# Mutating a nanobody against a helical surface of a DUF1937 protein

A glutamate, flanked by a phenylalanine and a leucine on the same helix, marks the binding site on this DUF1937 family protein from Methylophaga. The binder was a 121-residue nanobody.

Target sequence: MIYIASPYSHKDPAVMQHRYEKVKEYTAYLMRIGAAAYSPIVHGHDIARSHELPTDWEFWKAHCLAMLRKADQMQVLKLPGWQESKGVQAEIEFCRLCGINIYYREMPGVSNG

Starting nanobody: QVQLVESGGRLVQTGGSLRLSCAASGDTSRVFLYGWFRQAPGKEREFVAAIFTDGDIAYYADSVAGRFTISRDNAKNTVALQMNSLKPEDTAIYYCAALRMSSSNKAYSYWGQGTQVTVSS

Structure prediction before any mutation:
């Protein structure tokens, strides 16, 4: 399966919602072309909202790394803030530790860039 | 900086048991994960087990699930790997590793020097 790493946690809930919508769109793109794709944000966003779970890396890190350990590759979706995200940076270093291939991707849908 | 020192590797018989220990020192307060990895001669290093520092949730490679147990002793600042029902294919150098998150959201990995485990037929 392809694990999708992207930034999520933010003080502004509107930014978190936007980040969720963008990675959901990217996940759908991969699934449309037949990939087994997993985003911890697509998985966890509504669960955290509806059952009042924390949205920070400290709470989600165990779930995220358990799923990532089973991935064939990780794709980093380069949404604004990805370089400063605790989660994305921890996931990158975990892949290096475990020998999981990492690919860096932009949002699709702009054929010229 | 985090320093990791493994101990306990030795020669054991097939079906035997062995306990490895990893002593962690230095700036361990921001370590969020400890792991055990192994490397057999001529093979790539592979994941064995990991334990998270908050709540002690543990994960295992399929090849060792049910036979190996990772644990932490926070008071002694050690991580252990209990290995039961050992097989010749468990023969490897075993490495302790740690992941630390800096206050600037940079992740760093640290490795021990390794301890040799040999399982004879």
């Amino acid at each position: 399966m392809i694990y999708i790493a992207s930034p999520y946690s933010h003080k502004d809930p509107a930014v978190m919602q936007h980040r969720y919508e963008k990675v959901k769109e990217y996940t759908a793109y991969l699934m449309r072309i037949g990939a087994a794709a997993y985003s911890p944000i697509v998985h966890g966003h509504d669960i955290a909202r509806s059952h009042e779970l924390p949205t920070d890396w400290e709470f989600w890190k165990a779930h995220c790394l358990a799923m990532l350990r089973k991935a064939d590759q990780m794709q980093v979706l380069k949404l604004p803030g990805w370089q400063e995200s605790k989660g994305v940076q921890a996931e990158i270093e975990f892949c290096r530790l475990c020998g999981i291939n990492i690919y860096y991707r932009e949002m699709p849908g702009v054929s010229n860039g | 900086q985090v320093q990791l020192v493994e101990s306990g590797g030795r020669l054991v018989q097939t079906g035997g048991s062995l306990r490895l220990s990893c002593a962690a020192s230095g700036d361990t307060s921001r370590v969020f994960l400890y792991g055990w990895f192994r490397q057999a001669p001529g093979k790539e290093r592979e994941f064995v087990a990991a334990i998270f520092t908050d709540g002690d949730i543990a994960y295992y490679a399929d090849s060792v699930a049910g036979r190996f147990t990772i644990s932490r002793d926070n008071a002694k600042n050690t991580v252990a790997l209990q290995m039961n029902s050992l097989k010749p294919e468990d023969t490897a150098i075993y490495y302790c590793a740690a992941l630390r998150m800096s206050s600037s959201n940079k992740a760093y990995s640290y490795w021990g020097q390794g301890t040799q485990v040999t399982v004879s037929s």

Numbering runs sequentially along each chain, not by an antibody scheme. All structures were predicted, and every effect on binding was computed from them rather than measured.

The nanobody's CDR3 lay along the helix bearing target Glu93, Phe94 and Leu97, while CDR2 faced another helical stretch, from Glu58 to Arg69. Each variant was made from the current lead and compared with it.

## F52L

Binder Phe52, in CDR2, rested against target Ala62 and Leu65. For the F52L variant, the predicted strength of binding grew, and the mutation was kept. Leucine retained only the Ala62 contact, while binder Tyr59 took over from Phe47 against target Arg69. A smaller hydrophobic side chain may have let its neighbours settle better.

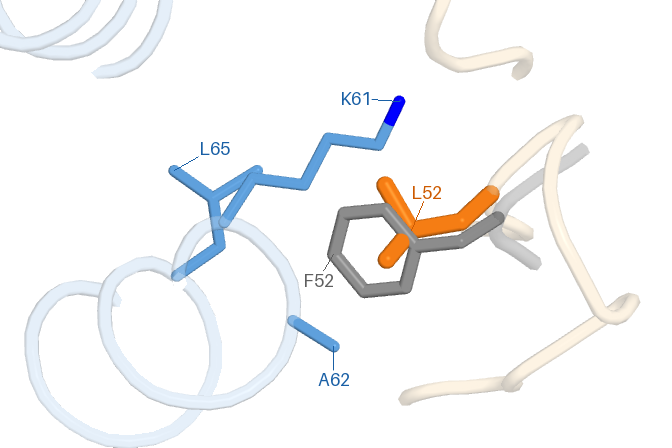
F52L beside target Lys61, Ala62 and Leu65, with the old side chain gray, the new one orange and target residues blue. Dashes in these pictures mark polar contacts in a single prediction; the description keeps to bonds found in a majority of the models.

## F32Y/Y59N

Binder Phe32, in CDR1, touched target Ala90. Tyr59, in CDR2, hydrogen-bonded to the target's Ala62 backbone and covered Leu65, Ala66 and Arg69. Scored against the target, F32Y/Y59N showed a predicted loss in affinity. Tyr32 added contact with Leu65 and a hydrogen bond to the Ala90 backbone, but Asn59 only grazed Ala66. Losing the broad ring at 59 plausibly outweighed those gains, though neither mutation was tested alone.

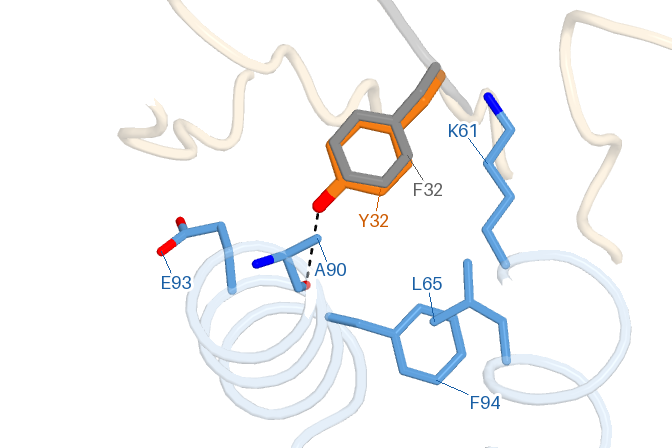
F32Y near target Leu65, Ala90 and Phe94.

## F32G

This mutation removed the binder ring that met target Ala90. For F32G, modelled binding probably deteriorated sharply. No reliable complex emerged. Glycine offers no side chain for packing and may also have loosened CDR1.

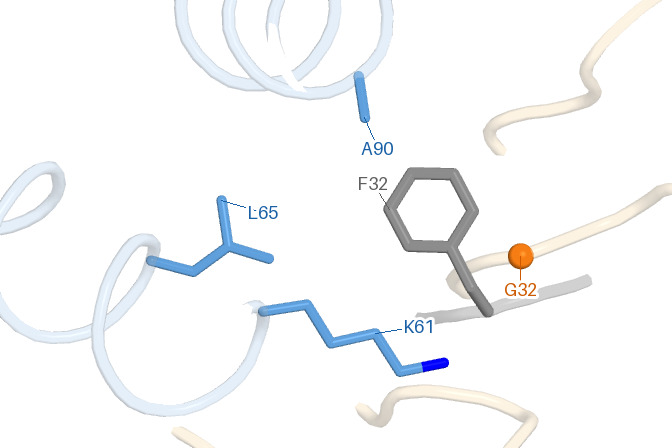
F32G near target Lys61, Leu65 and Ala90.

## F32H

Here histidine replaced the same phenylalanine beside target Ala90. With F32H, the binder was predicted to hold the target far less firmly, and its placement became uncertain. A ring alone seemed insufficient: polar imidazole may be a poor partner for an alanine methyl group.

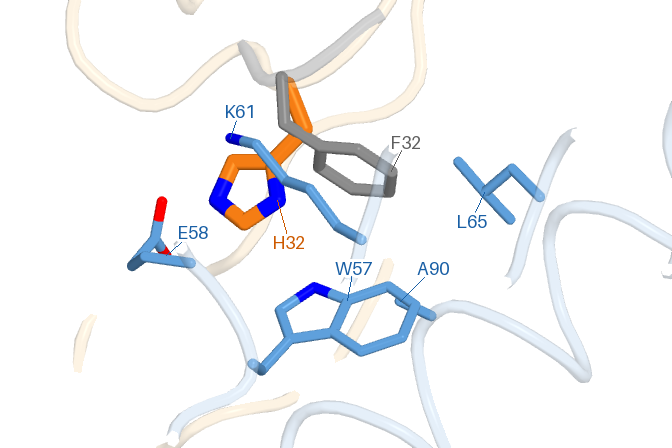
F32H near target Lys61, Leu65 and Ala90.

## D54I/S109Y

Binder Asp54, in CDR2, formed a salt bridge with target Lys61, close to the like-charged Glu58. Ser109, in CDR3, hydrogen-bonded to target Glu93 through both backbone and side chain. The D54I/S109Y mutant was expected to bind far less avidly than the current lead. It gave no dependable pose. Isoleucine cannot form a salt bridge, but the bulky tyrosine could also have been responsible.

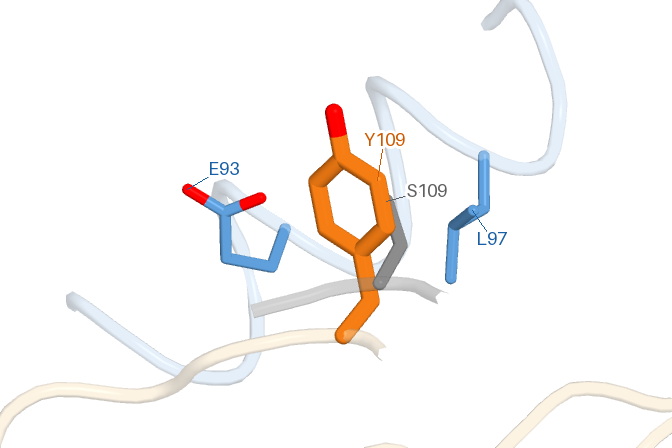
S109Y beside target Glu93 and Leu97.

## D54Y/S109Q

The binder's partners for target Lys61 and Glu93 were changed again, to tyrosine and glutamine. Were the binder to take on D54Y/S109Q, the predicted result would be a large loss of binding. The complex could not be modelled with confidence. Glutamine can still donate hydrogen bonds, which casts suspicion on the missing charge at 54 without proving it the cause.

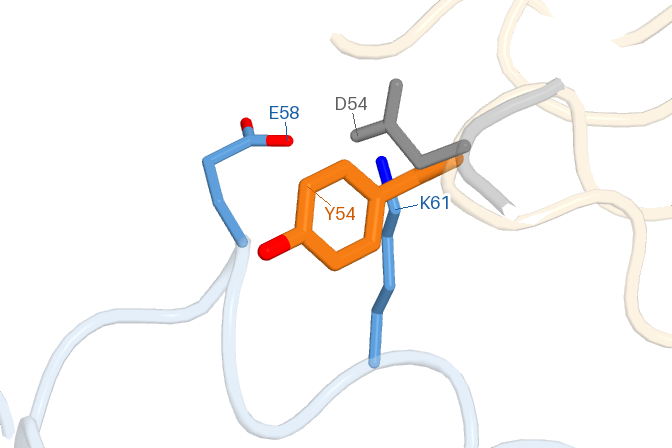
D54Y, laid onto the earlier design's pose, beside target Glu58 and Lys61.

## L33N/Y108N

Binder Leu33, in CDR1, lay against target Phe94, while Tyr108, in CDR3, only brushed Glu93. For L33N/Y108N, the computed strength of binding shrank greatly, with no trustworthy pose. An amide is a poor substitute for leucine against an aromatic ring, although Asn108 may have contributed.

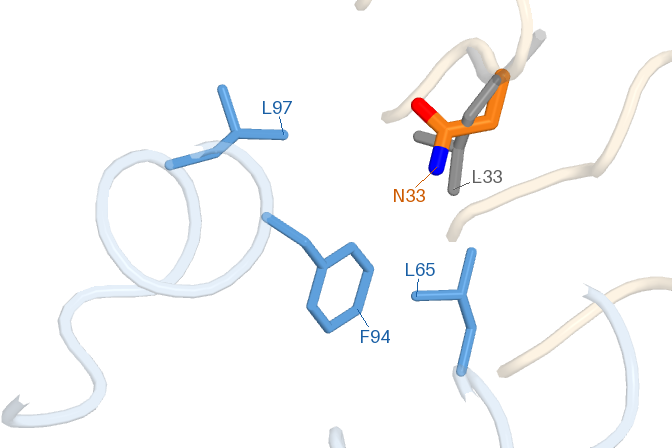
L33N, laid onto the earlier design's pose, near target Leu65, Phe94 and Leu97.

## L52A/Y108G

Binder Leu52 contacted target Ala62, and Tyr108 sat at the fringe of Glu93. Variant L52A/Y108G showed a large loss in predicted affinity. Ala52 made no lasting contact and Gly108 stayed marginal, though binder Phe32 gained target Leu65. Alanine was probably too short to reach the helix, and glycine may have made CDR3 too flexible.

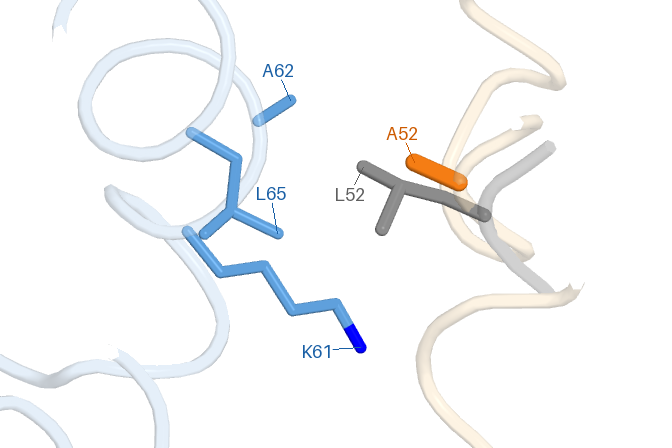
L52A near target Lys61, Ala62 and Leu65.

## L52R/S109T

These mutations replaced the binder's leucine against target Ala62 and its serine bonded to Glu93. For L52R/S109T, predicted binding probably deteriorated severely. No convincing arrangement was found. Arginine would bring a long, charged chain to a nonpolar patch near target Lys61, a plausible cause that cannot be separated from the added branch of threonine.

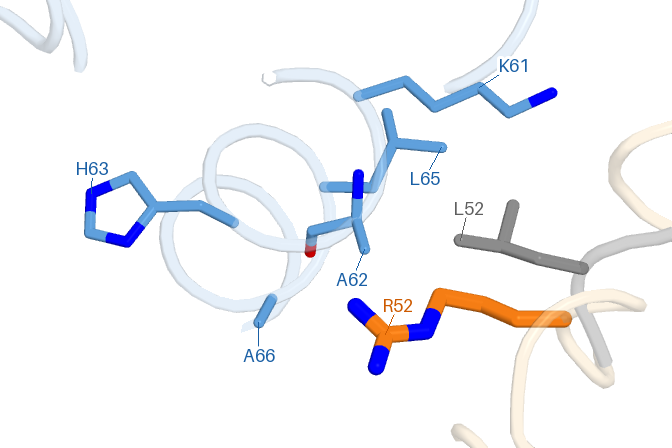
L52R near target Lys61, Ala62, Leu65 and Ala66.

## Y108K/S109H

Binder Tyr108 skimmed target Glu93, while its neighbour Ser109 hydrogen-bonded to that glutamate. With Y108K/S109H, the binder was predicted to hold the target more firmly, and both mutations were carried forward.

His109 preserved the hydrogen bonds and also reached target Arg96 and Leu97. Elsewhere, binder Phe47 met target Arg69, and Ala97 met Leu97. Histidine seemed to add packing without sacrificing polar contacts. Lys108 remained peripheral, but its charge may have suited the glutamate, so the credit could not be divided.

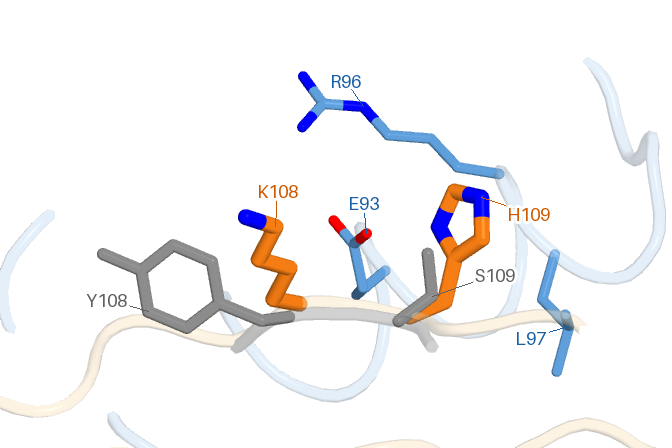
Y108K/S109H beside target Glu93, Arg96 and Leu97.

## A107I

Binder Ala107, in CDR3, sat against target Glu93. The A107I mutant was expected to bind much less avidly than the current lead. Its pose was unreliable. The branched side chain probably lacked room and may have crowded the glutamate.

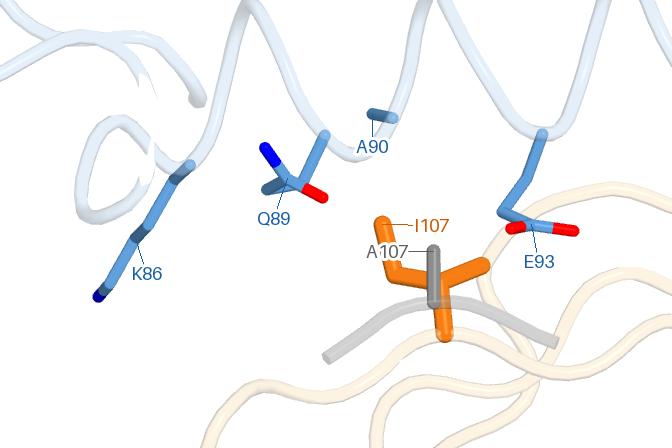
A107I near target Lys86, Gln89, Ala90 and Glu93.

## L99R

Binder Leu99, in CDR3, nestled among target Glu93, Phe94 and Leu97. Were the binder to take on L99R, a large loss of binding would be expected. No credible complex was obtained. Despite the nearby glutamate, this spot appeared to call for hydrophobic packing, and burying a charge there would be costly.

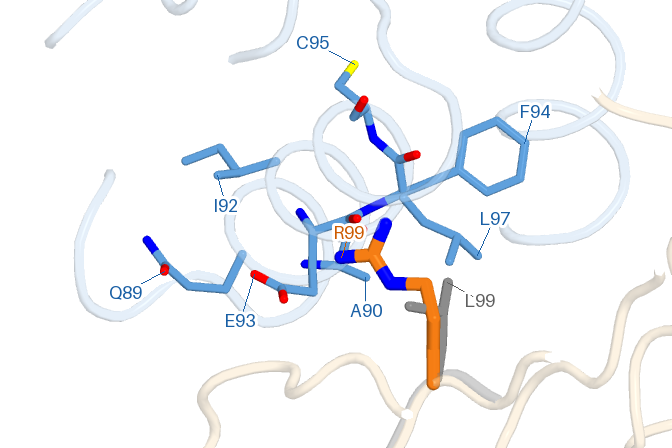
L99R, laid onto the earlier design's pose, near target Glu93, Phe94 and Leu97.

## M101H/K108H

Binder Met101, in CDR3, lay across target Lys86 and Ala90, while Lys108 had only a glancing contact with Glu93. For M101H/K108H, the predicted strength of binding shrank. His101 kept methionine's partners and hydrogen-bonded to target Trp57, and His108 stayed marginal. However, binder Asn105 lost its hydrogen bond to the target's Glu84 backbone. That loss, or the reduced positive charge at 108, may have outweighed the new bond.

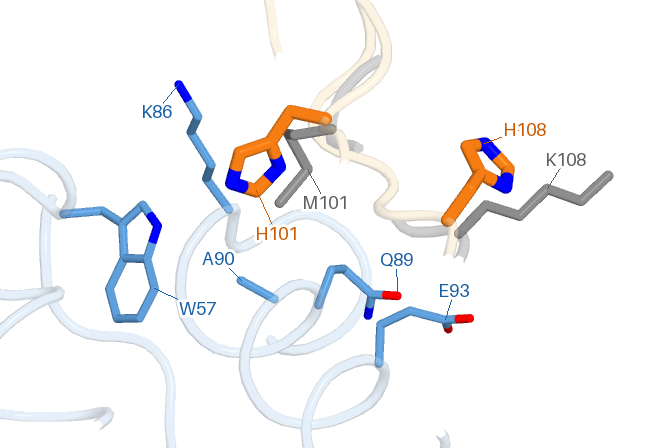
M101H/K108H with target Trp57, Lys86, Ala90 and Glu93.

## G55S/I57V

In the binder's CDR2, Gly55 had no consistent target contact, and Ile57 scarcely reached target Ala62. Variant G55S/I57V showed a gain in predicted affinity and became the current lead. Val57 settled against Ala62 and binder Leu52 gained target Lys61, while Ser55 still made no regular contact. The loop may have seated more closely, through either mutation or both.

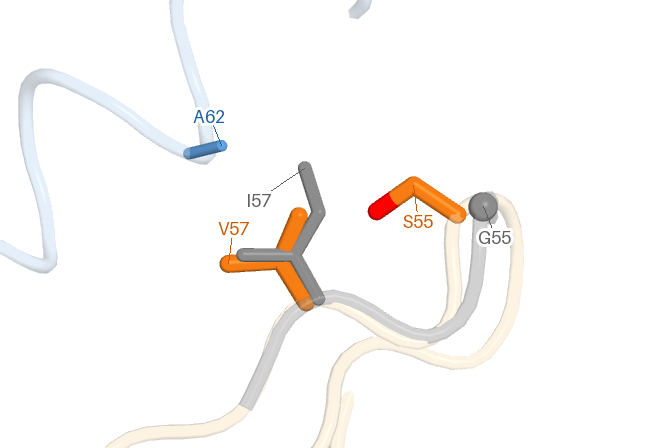
G55S/I57V near target Ala62.

## D54W/N105Q

Binder Asp54 paired with target Lys61. Asn105, in CDR3, hydrogen-bonded to the target's Glu84 backbone and leaned on Lys86. For D54W/N105Q, modelled binding probably deteriorated greatly, and no pose could be trusted. Tryptophan removed the charge needed for the salt bridge, and the longer glutamine may have overshot its backbone partner.

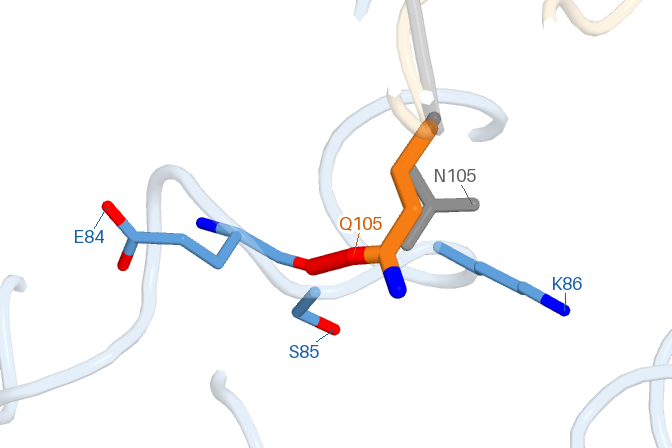
N105Q beside target Glu84, Ser85 and Lys86.

## F32V/L99I

Binder Phe32 touched target Ala90, and Leu99 contacted Glu93, Phe94 and Leu97. With F32V/L99I, the binder was predicted to hold the target less firmly. Ile99 kept leucine's partners, whereas Val32 fell out of regular contact. The shorter reach at 32 was the likelier cause, though isoleucine's different shape could have mattered. The loss was milder than with glycine or histidine at 32, perhaps because valine is still hydrophobic.

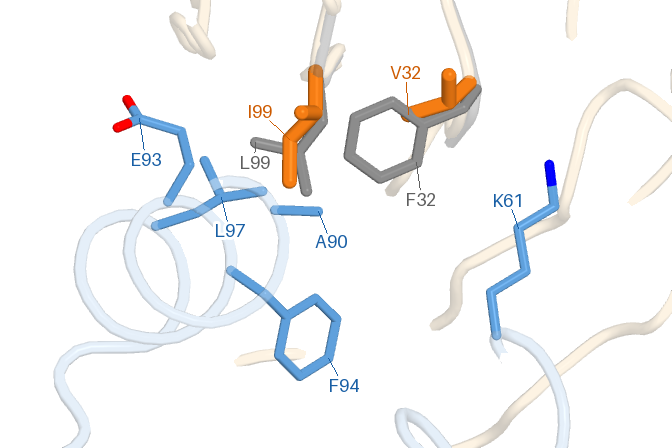
F32V/L99I near target Ala90, Glu93, Phe94 and Leu97.

## What the target wants from a binder

The best design carried F52L, G55S, I57V, Y108K and S109H. It had a confidently modelled interface and far better predicted binding than the starting nanobody.

Final nanobody: QVQLVESGGRLVQTGGSLRLSCAASGDTSRVFLYGWFRQAPGKEREFVAAILTDSDVAYYADSVAGRFTISRDNAKNTVALQMNSLKPEDTAIYYCAALRMSSSNKAKHYWGQGTQVTVSS

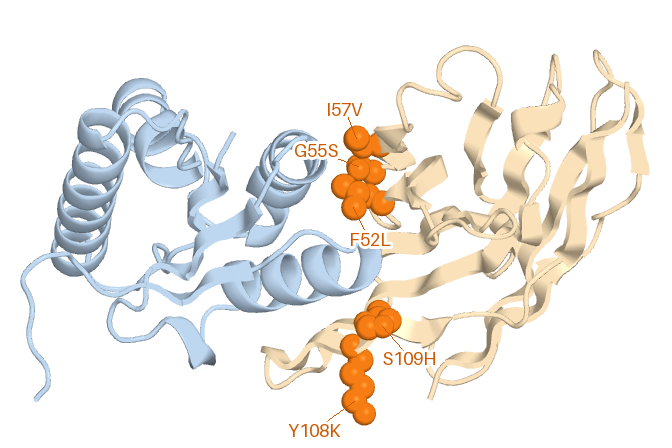
The final complex, with the target pale blue, the binder pale orange and side chains that differ from the start shown as orange spheres.

The predictions favor hydrophobic cover for target Ala90, Phe94 and Leu97, supplied by binder Phe32, Leu33 and Leu99, with framework Phe37 and Trp111 alongside. Around target Glu93, they favor a small residue at 107 and histidine at 109, which both hydrogen-bonds and packs, accompanied by lysine at 108.

On the other helix, they favor medium-sized aliphatic residues at binder positions 52 and 57 against target Ala62, with serine at 55 and the broad ring of Tyr59 over Leu65, Ala66 and Arg69. Binder Asp54 and Asn105 seem worth keeping for target Lys61 and the Glu84 backbone, although both were changed only alongside other mutations.

The clearest things to avoid are glycine or histidine at 32, arginine at 99 and added bulk at 107. Paired mutations also argue against a polar residue at 33, a tiny or charged one at 52, and giving up established contacts for a new hydrogen bond.